Editing a nanobody against HrsA

The target was the heat-responsive suppressor HrsA from Gammaproteobacteria: MFSKWFKKSSGEDRPSFQADHVITDPDSTTRDQALKFIAQQMHQAGYVGSADAFFSALAERETKDTTGFKDQIATPHAKSRQVKHAGIWVVHFANEIPWETMDERPVKTAVAFAIPLKGGEEAMAPLIAISRANMKQAFRDVLNHGDKETITAAIEDVTGGRA

The starting binder was a nanobody: QVKLEESGGGLVQAGRSLRLSCAASEHISNYMSMGWFRQAPGKERESVAVISWNGRSTSYADSVKGRFTISRDNAKKTLYLQMNSLKPEDTAVYYCAARFQPDLPPDSWGQGTQVTVSS

Computed backbone of the complex, before any changes:
Amino acid sequence: MFSKWFKKSSGEDRPSFQADHVITDPDSTTRDQALKFIAQQMHQAGYVGSADAFFSALAERETKDTTGFKDQIATPHAKSRQVKHAGIWVVHFANEIPWETMDERPVKTAVAFAIPLKGGEEAMAPLIAISRANMKQAFRDVLNHGDKETITAAIEDVTGGRA
Amino acid sequence: QVKLEESGGGLVQAGRSLRLSCAASEHISNYMSMGWFRQAPGKERESVAVISWNGRSTSYADSVKGRFTISRDNAKKTLYLQMNSLKPEDTAVYYCAARFQPDLPPDSWGQGTQVTVSS
Repeated sequence: MFSKWFKKSSGEDRPSFQADHVITDPDSTTRDQALKFIAQQMHQAGYVGSADAFFSALAERETKDTTGFKDQIATPHAKSRQVKHAGIWVVHFANEIPWETMDERPVKTAVAFAIPLKGGEEAMAPLIAISRANMKQAFRDVLNHGDKETITAAIEDVTGGRA
Repeated sequence: QVKLEESGGGLVQAGRSLRLSCAASEHISNYMSMGWFRQAPGKERESVAVISWNGRSTSYADSVKGRFTISRDNAKKTLYLQMNSLKPEDTAVYYCAARFQPDLPPDSWGQGTQVTVSS
């Protein structure tokens, strides 16, 4: 009995993406608040070991070059020892978030990535796939305006996986 | 898909200069980090210079610092490499590349342009 509880279901315990990773941030008004919210959500779900440390990793990545893109989308991400499981979140912000972006519009949607240190190029594959998909307006429209079900299907399609 | 086309390569005497250009087919290239890579015979392809999407951040291989300058003109969708004080060891095929994030591998490559530096 105790060993069964200690040994959780194999293969499906922490998928990189699932529908409940599509969430709303009702309160953030700054980039750092948005990044902290993301890190807290990933920590609460068991994907990162320390919310504060992962927030710092996200913030540090932003200072090297912005992850703000066009059409109010950003792709905040960090490769960090804090990442226990690779994770993707889609976060809709209730407020427009000031963020250096490629079209000078504030951010309303983040596609956020927790990337483990180990895993080589395969660990980066979801960021590659979503960055490529973001070049298409139809995909950006789904991220910005789609419901949870539609967004989940689009993410799974472009990353080649079923979570 | 961004199509990239290099030009400006050729044969040049050591100590002289060349300017390489890379034309991008799509306006979307203005949202990408871009760079120059080179491959000498029998060697692996190496990064030479990288520039951020807005041109504000650049980086260079140690072997070319102070001699090469990367720049971009987003209105023309064109990337440049000014190569001064050329040395025989700069002889290589030079490739233009574009990437969606600076920490990702290049997504698109040009066909390459030969630079040959004679002593």

The site combined a largely hydrophobic helical surface on the target (M124, L127, I128, S131, R132, M135) with a more polar region around R61, T75, H77 and the loop residues D65, K70, E100 and M102. The binder's CDR3 initially covered the helical surface and reached R61, while CDR1 and CDR2 met the loops. Numbering is sequential along each chain, not by an antibody scheme.

All structures and outcomes here were computed, not measured. Each round edited the incumbent, the best design up to that point.

Round 1. N30D and S33Y changed CDR1 residues that had no stable contact with the target. The variant was predicted to perform better than the starting design and became the incumbent. Y33 lay against target D65, while D30 still made no lasting contact. The larger ring plausibly filled a gap, although the edits were not tested separately.

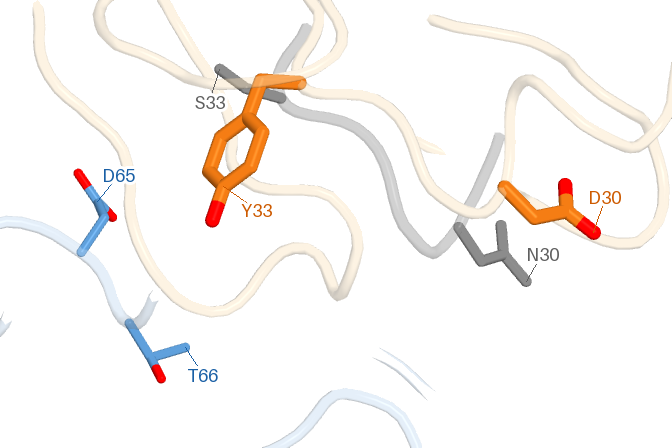
N30D and S33Y near target D65 and T66, with old side chains in gray, new ones in orange and target residues in blue. In every panel, a dashed line is a polar contact in that particular model; the text goes by what most predictions agree on, which may be fewer bonds.

Round 2. M32R replaced a CDR1 methionine that only grazed target M135. It likely made a tighter binder, by prediction, and was carried forward. R32 formed salt bridges with target D65 and E100, suggesting that a long, positive side chain suited this acidic patch. Nearby, binder D30 now paired with target K70, and binder W53 hydrogen-bonded to the backbone of target M102.

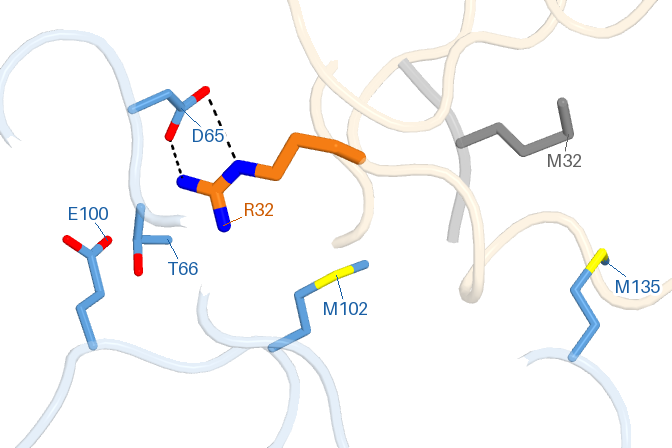
M32R with target D65, T66, E100, M102 and M135.

Round 3. F100V shrank a CDR3 residue that rested on target S131, R132 and M135. The edit was predicted to hinder binding. V100 kept S131 and M135 but lost R132, so valine was probably too short to cover this stretch of helix.

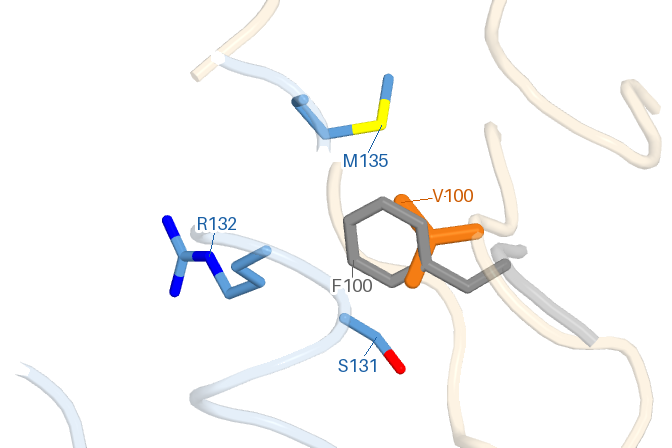
F100V with target S131, R132 and M135.

Round 4. S29G, D30T and Q101G came together. S29 had brushed target M102, D30 had touched F69 and M135 and paired with K70, and Q101 had hydrogen-bonded to R61 and T75. The predicted outcome was a large decline in binding. T30 stayed against K70 without the salt bridge, and G101 lost hold of the target. Either polar loss could have been costly.

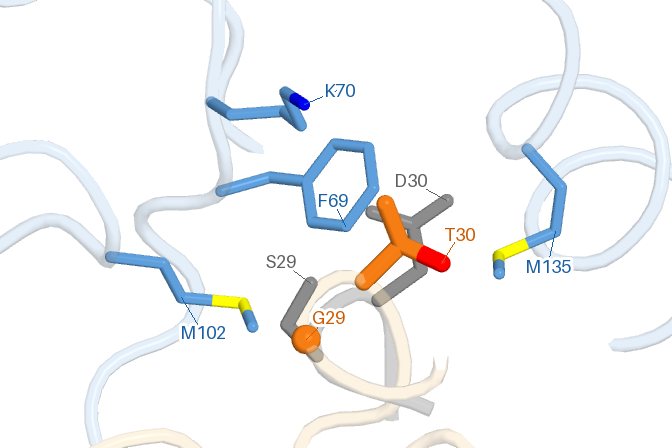
D30T and S29G with target F69, K70, M102 and M135.

Round 5. Y31S removed a CDR1 ring that now leaned on target M135. The variant was predicted to bind far less strongly than the incumbent. S31 hardly reached the target, and binder R32 traded its salt bridges for hydrogen bonds to the backbone of target T66 and G68. The tyrosine may therefore have helped position its neighbor as well as covering the methionine.

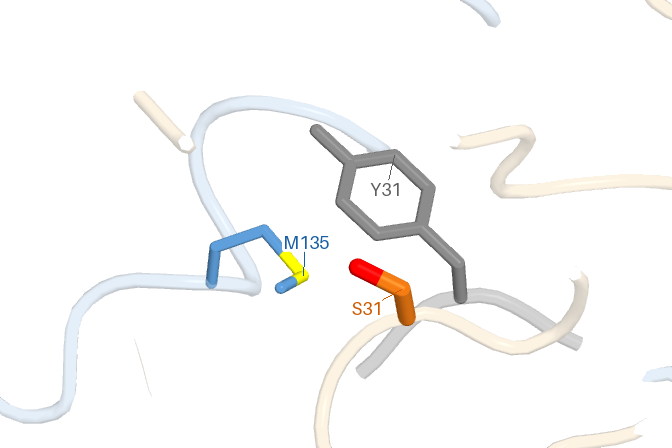
Y31S with target M135.

Round 6. D103S changed a CDR3 aspartate that formed a salt bridge with target R61 and a hydrogen bond with H77. In the model, the variant performed worse than the incumbent. S103 hydrogen-bonded to R61 and H77, but neutral bonds apparently could not replace the charge pair.

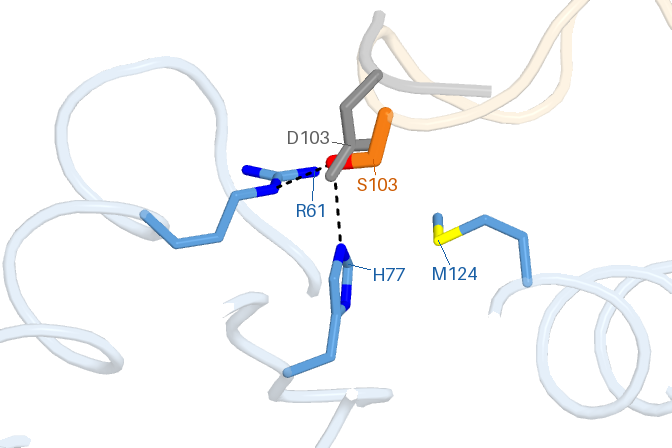
D103S with target R61, H77 and M124.

Round 7. H27L, Y31I and L104Y replaced residues that had, respectively, skimmed target M135, rested on it, and nestled against M124, L127 and I128. Together they were expected to make a much looser binder. L27 made no stable contact, I31 only skimmed the surface, and Y104 retained just M124. Binder R32 also lost target D65. Tyrosine may have fitted the leucine's place poorly, but the change at 31 could have accounted for the decline.

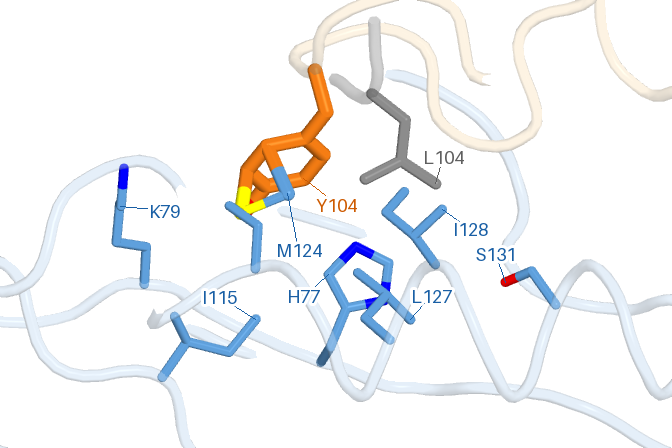
L104Y with target H77, K79, I115, M124, L127, I128 and S131.

Round 8. Y31S and L104G removed the side chains covering target M135 and the M124, L127 and I128 patch. The pair was predicted to hinder binding greatly. G104 made no lasting contact, and binder R32 again lost its salt bridges. Since Y31S alone had caused a large drop, the cost of removing the leucine remained unclear.

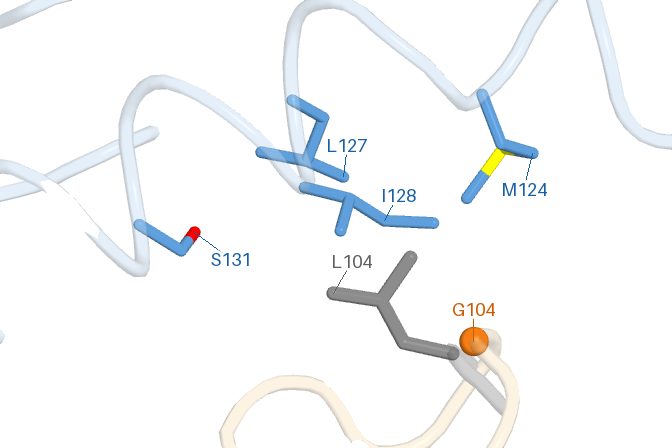
L104G with target M124, L127, I128 and S131.

Round 9. R56K, Q101W and L104V altered a faint CDR2 contact with target E104, the hydrogen bonds to R61 and T75, and the leucine on the hydrophobic patch. The computed outcome was a decline. K56 had no stable partner, and V104 lost target L127. W101 lay against target T67, H77 and L127 and hydrogen-bonded to S131, while binder R32 lost D65. The added bulk apparently did not repay the lost interactions.

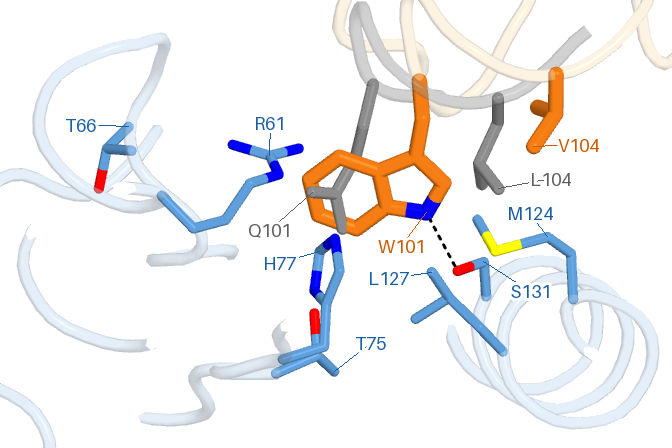
Q101W and L104V with target R61, T66, T75, H77, M124, L127 and S131.

Round 10. E26K, R32H and Y33F changed CDR1 residues that had paired with target K136, paired with D65 and E100, and hydrogen-bonded to D65, respectively. The variant was predicted to bind less strongly than the incumbent. K26 lost contact, H32 turned to the target's loop backbone and M102, and F33 touched D65 without a hydrogen bond. Each edit removed a polar interaction, so any could have contributed.

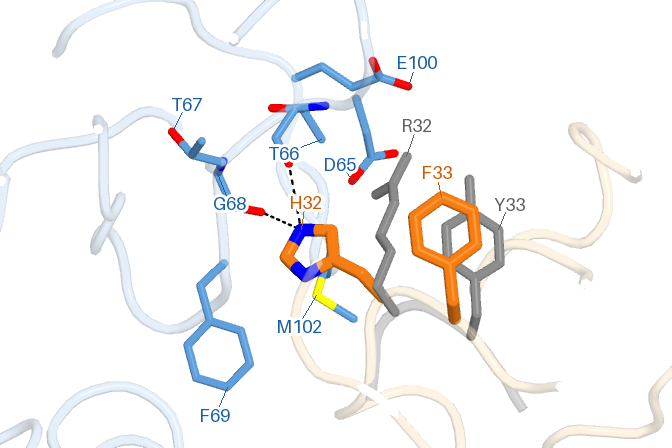
R32H and Y33F with target D65, T66, T67, G68, F69, E100 and M102.

Round 11. Q101S, D103L and D107Y replaced CDR3's polar links to target R61, T75 and H77, along with its salt bridge to R132. The modelled variant performed far worse than the incumbent. The binder shifted on the target, with S101 at H77, L103 at A78 and K79, and Y107 at R132 and M135. Losing the acidic partners of the target's arginines probably loosened the loop's anchorage.

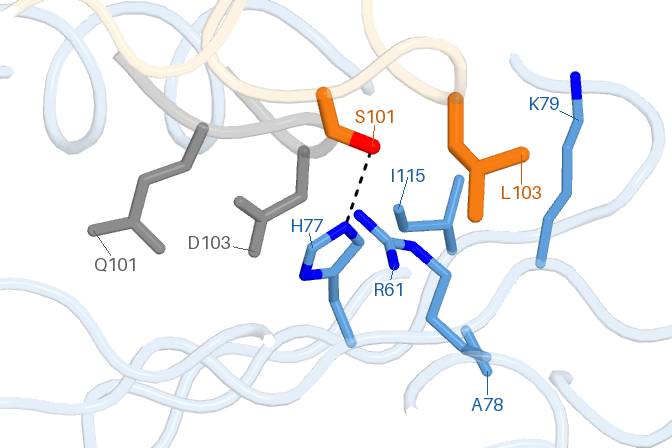
D103L and Q101S with target R61, H77, A78, K79 and I115, the old binder laid onto the new pose.

Round 12. D30P, W53T and F100Y changed the partner of target K70, the ring bonded to the M102 backbone, and the ring on S131, R132 and M135. By prediction, they made a much looser binder. Y100 kept the same neighbors, but P30 lost the salt bridge, T53 lost the hydrogen bond, and binder R32 let go of target E100. Proline may also have constrained CDR1 unfavorably.

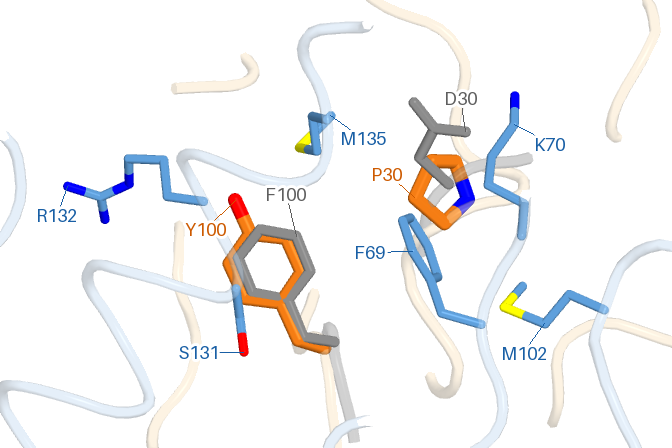
F100Y and D30P with target F69, K70, M102, S131, R132 and M135.

Round 13. D30G, R32Y and Y33W replaced CDR1 residues engaged with target K70, D65 and E100. The combination was predicted to hinder binding. G30 made only glancing contacts, Y32 settled against target T66, T67 and M102, and W33 still hydrogen-bonded to D65. Aromatic contact seemed an inadequate substitute for the missing salt bridges.

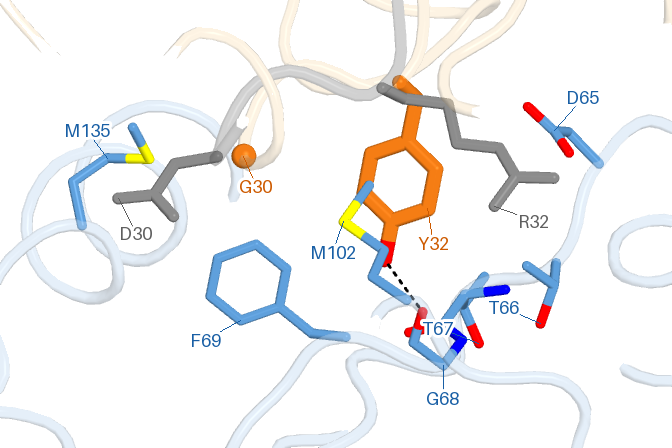
R32Y and D30G with target D65, T66, T67, G68, F69, M102 and M135.

Round 14. S29L, Y31R and R32Y altered a light touch on target M102, the ring on M135, and the salt bridges to D65 and E100. The predicted outcome was a steep decline. L29 made no stable contact, and Y32 moved onto M135. R31 sat near the positive target K70, which lost its pairing with binder D30. Repulsion probably compounded the loss of the charge pairs.

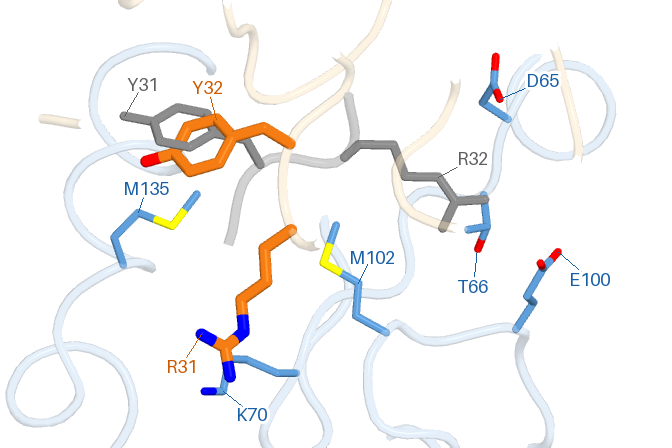
R32Y and Y31R with target D65, T66, K70, E100, M102 and M135.

Round 15. D107N neutralized the CDR3 residue paired with target R132. The variant was computed to bind far less strongly than the incumbent. N107 scarcely touched R132, and binder R32 also lost target D65. Because asparagine is nearly the same size as aspartate, the missing charge was the likeliest cause.

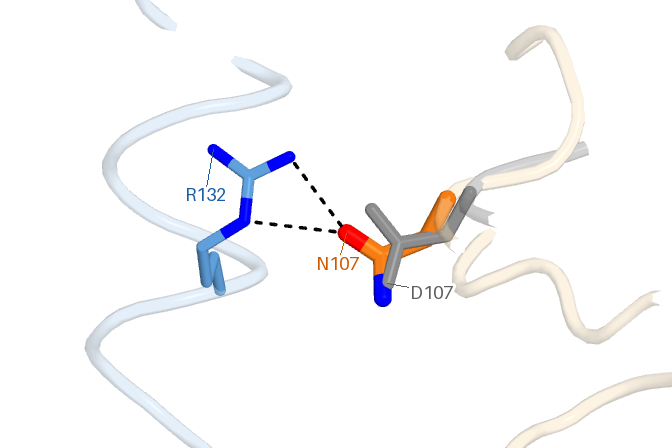
D107N with target R132.

Round 16. W53F, R99I and F100I changed the ring bonded to target M102, a CDR3 arginine with no stable target contact, and the ring on S131, R132 and M135. The variant was predicted to perform better and became the incumbent. F53 still lay against M102, and I99 had no stable partner. I100 retained the R132 contact that valine had lost, and binder Q101 gained a hydrogen bond to target S131. The contacts did not clearly explain the gain, and no single edit could be credited.

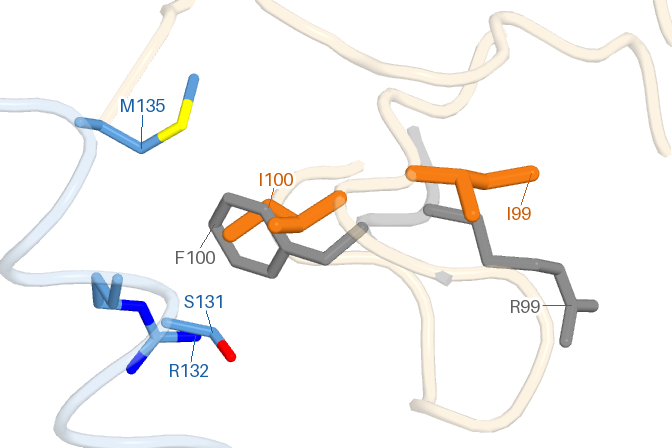
F100I and R99I with target S131, R132 and M135.

Round 17. S29E, Y31W and D107E enlarged residues that had brushed target M102, rested on M135 and paired with R132. They were expected to make a much looser binder. Each kept its contact, but binder R32 lost target E100 and binder P105 lost target I128. The larger side chains may have nudged the loops, though these losses only partly explained so large a drop.

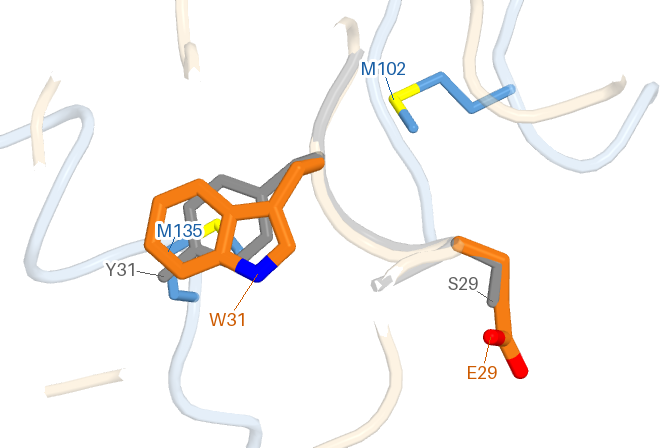
Y31W and S29E with target M102 and M135.

Round 18. Y33K and F53Y replaced the tyrosine hydrogen-bonded to target D65 and the phenylalanine on M102. The pair was predicted to hinder binding. Y53 stayed on M102, and K33 formed a salt bridge with D65, but binder R32 lost its own bridges to D65 and E100. The adjacent positive side chains may have competed for the acidic patch.

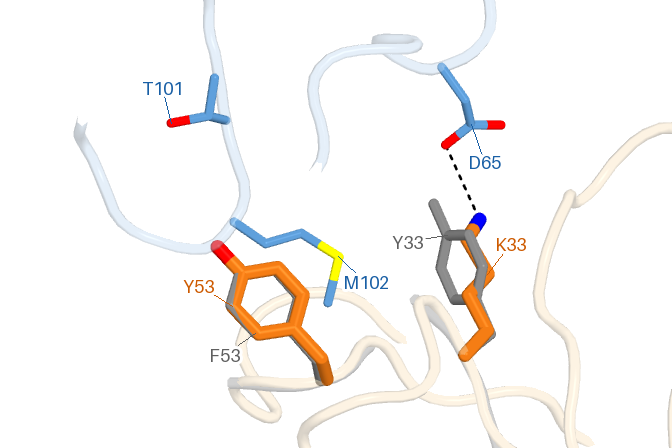
Y33K and F53Y with target D65, T101 and M102.

The best design came from round 16 and carried N30D, M32R, S33Y, W53F, R99I and F100I. It was predicted to bind far better than the start, with a confidently modelled interface: QVKLEESGGGLVQAGRSLRLSCAASEHISDYRYMGWFRQAPGKERESVAVISFNGRSTSYADSVKGRFTISRDNAKKTLYLQMNSLKPEDTAVYYCAAIIQPDLPPDSWGQGTQVTVSS

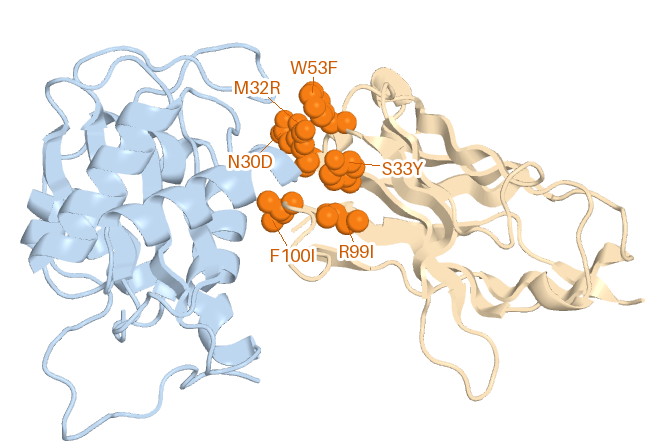
The final complex, with the target in pale blue, the binder in pale orange and side chains that differ from the start as orange spheres.

For this target, the predictions favor matched charges alongside well-fitted hydrophobic side chains. Single edits supported binder R32 facing target D65 and E100, D103 facing R61, D107 facing R132, and Y31 on M135. Binder position 100 favors a hydrophobic side chain that reaches target R132, as isoleucine and phenylalanine did. Evidence from combined edits also favors binder D30 at target K70, Y33 at D65, an aromatic residue at 53 on M102, Q101 at R61 and T75, and L104 on L127 and I128. The predictions argue against neutralizing the binder's paired aspartates, replacing Y31, shrinking position 100 to valine, or adding positive charge beside R32.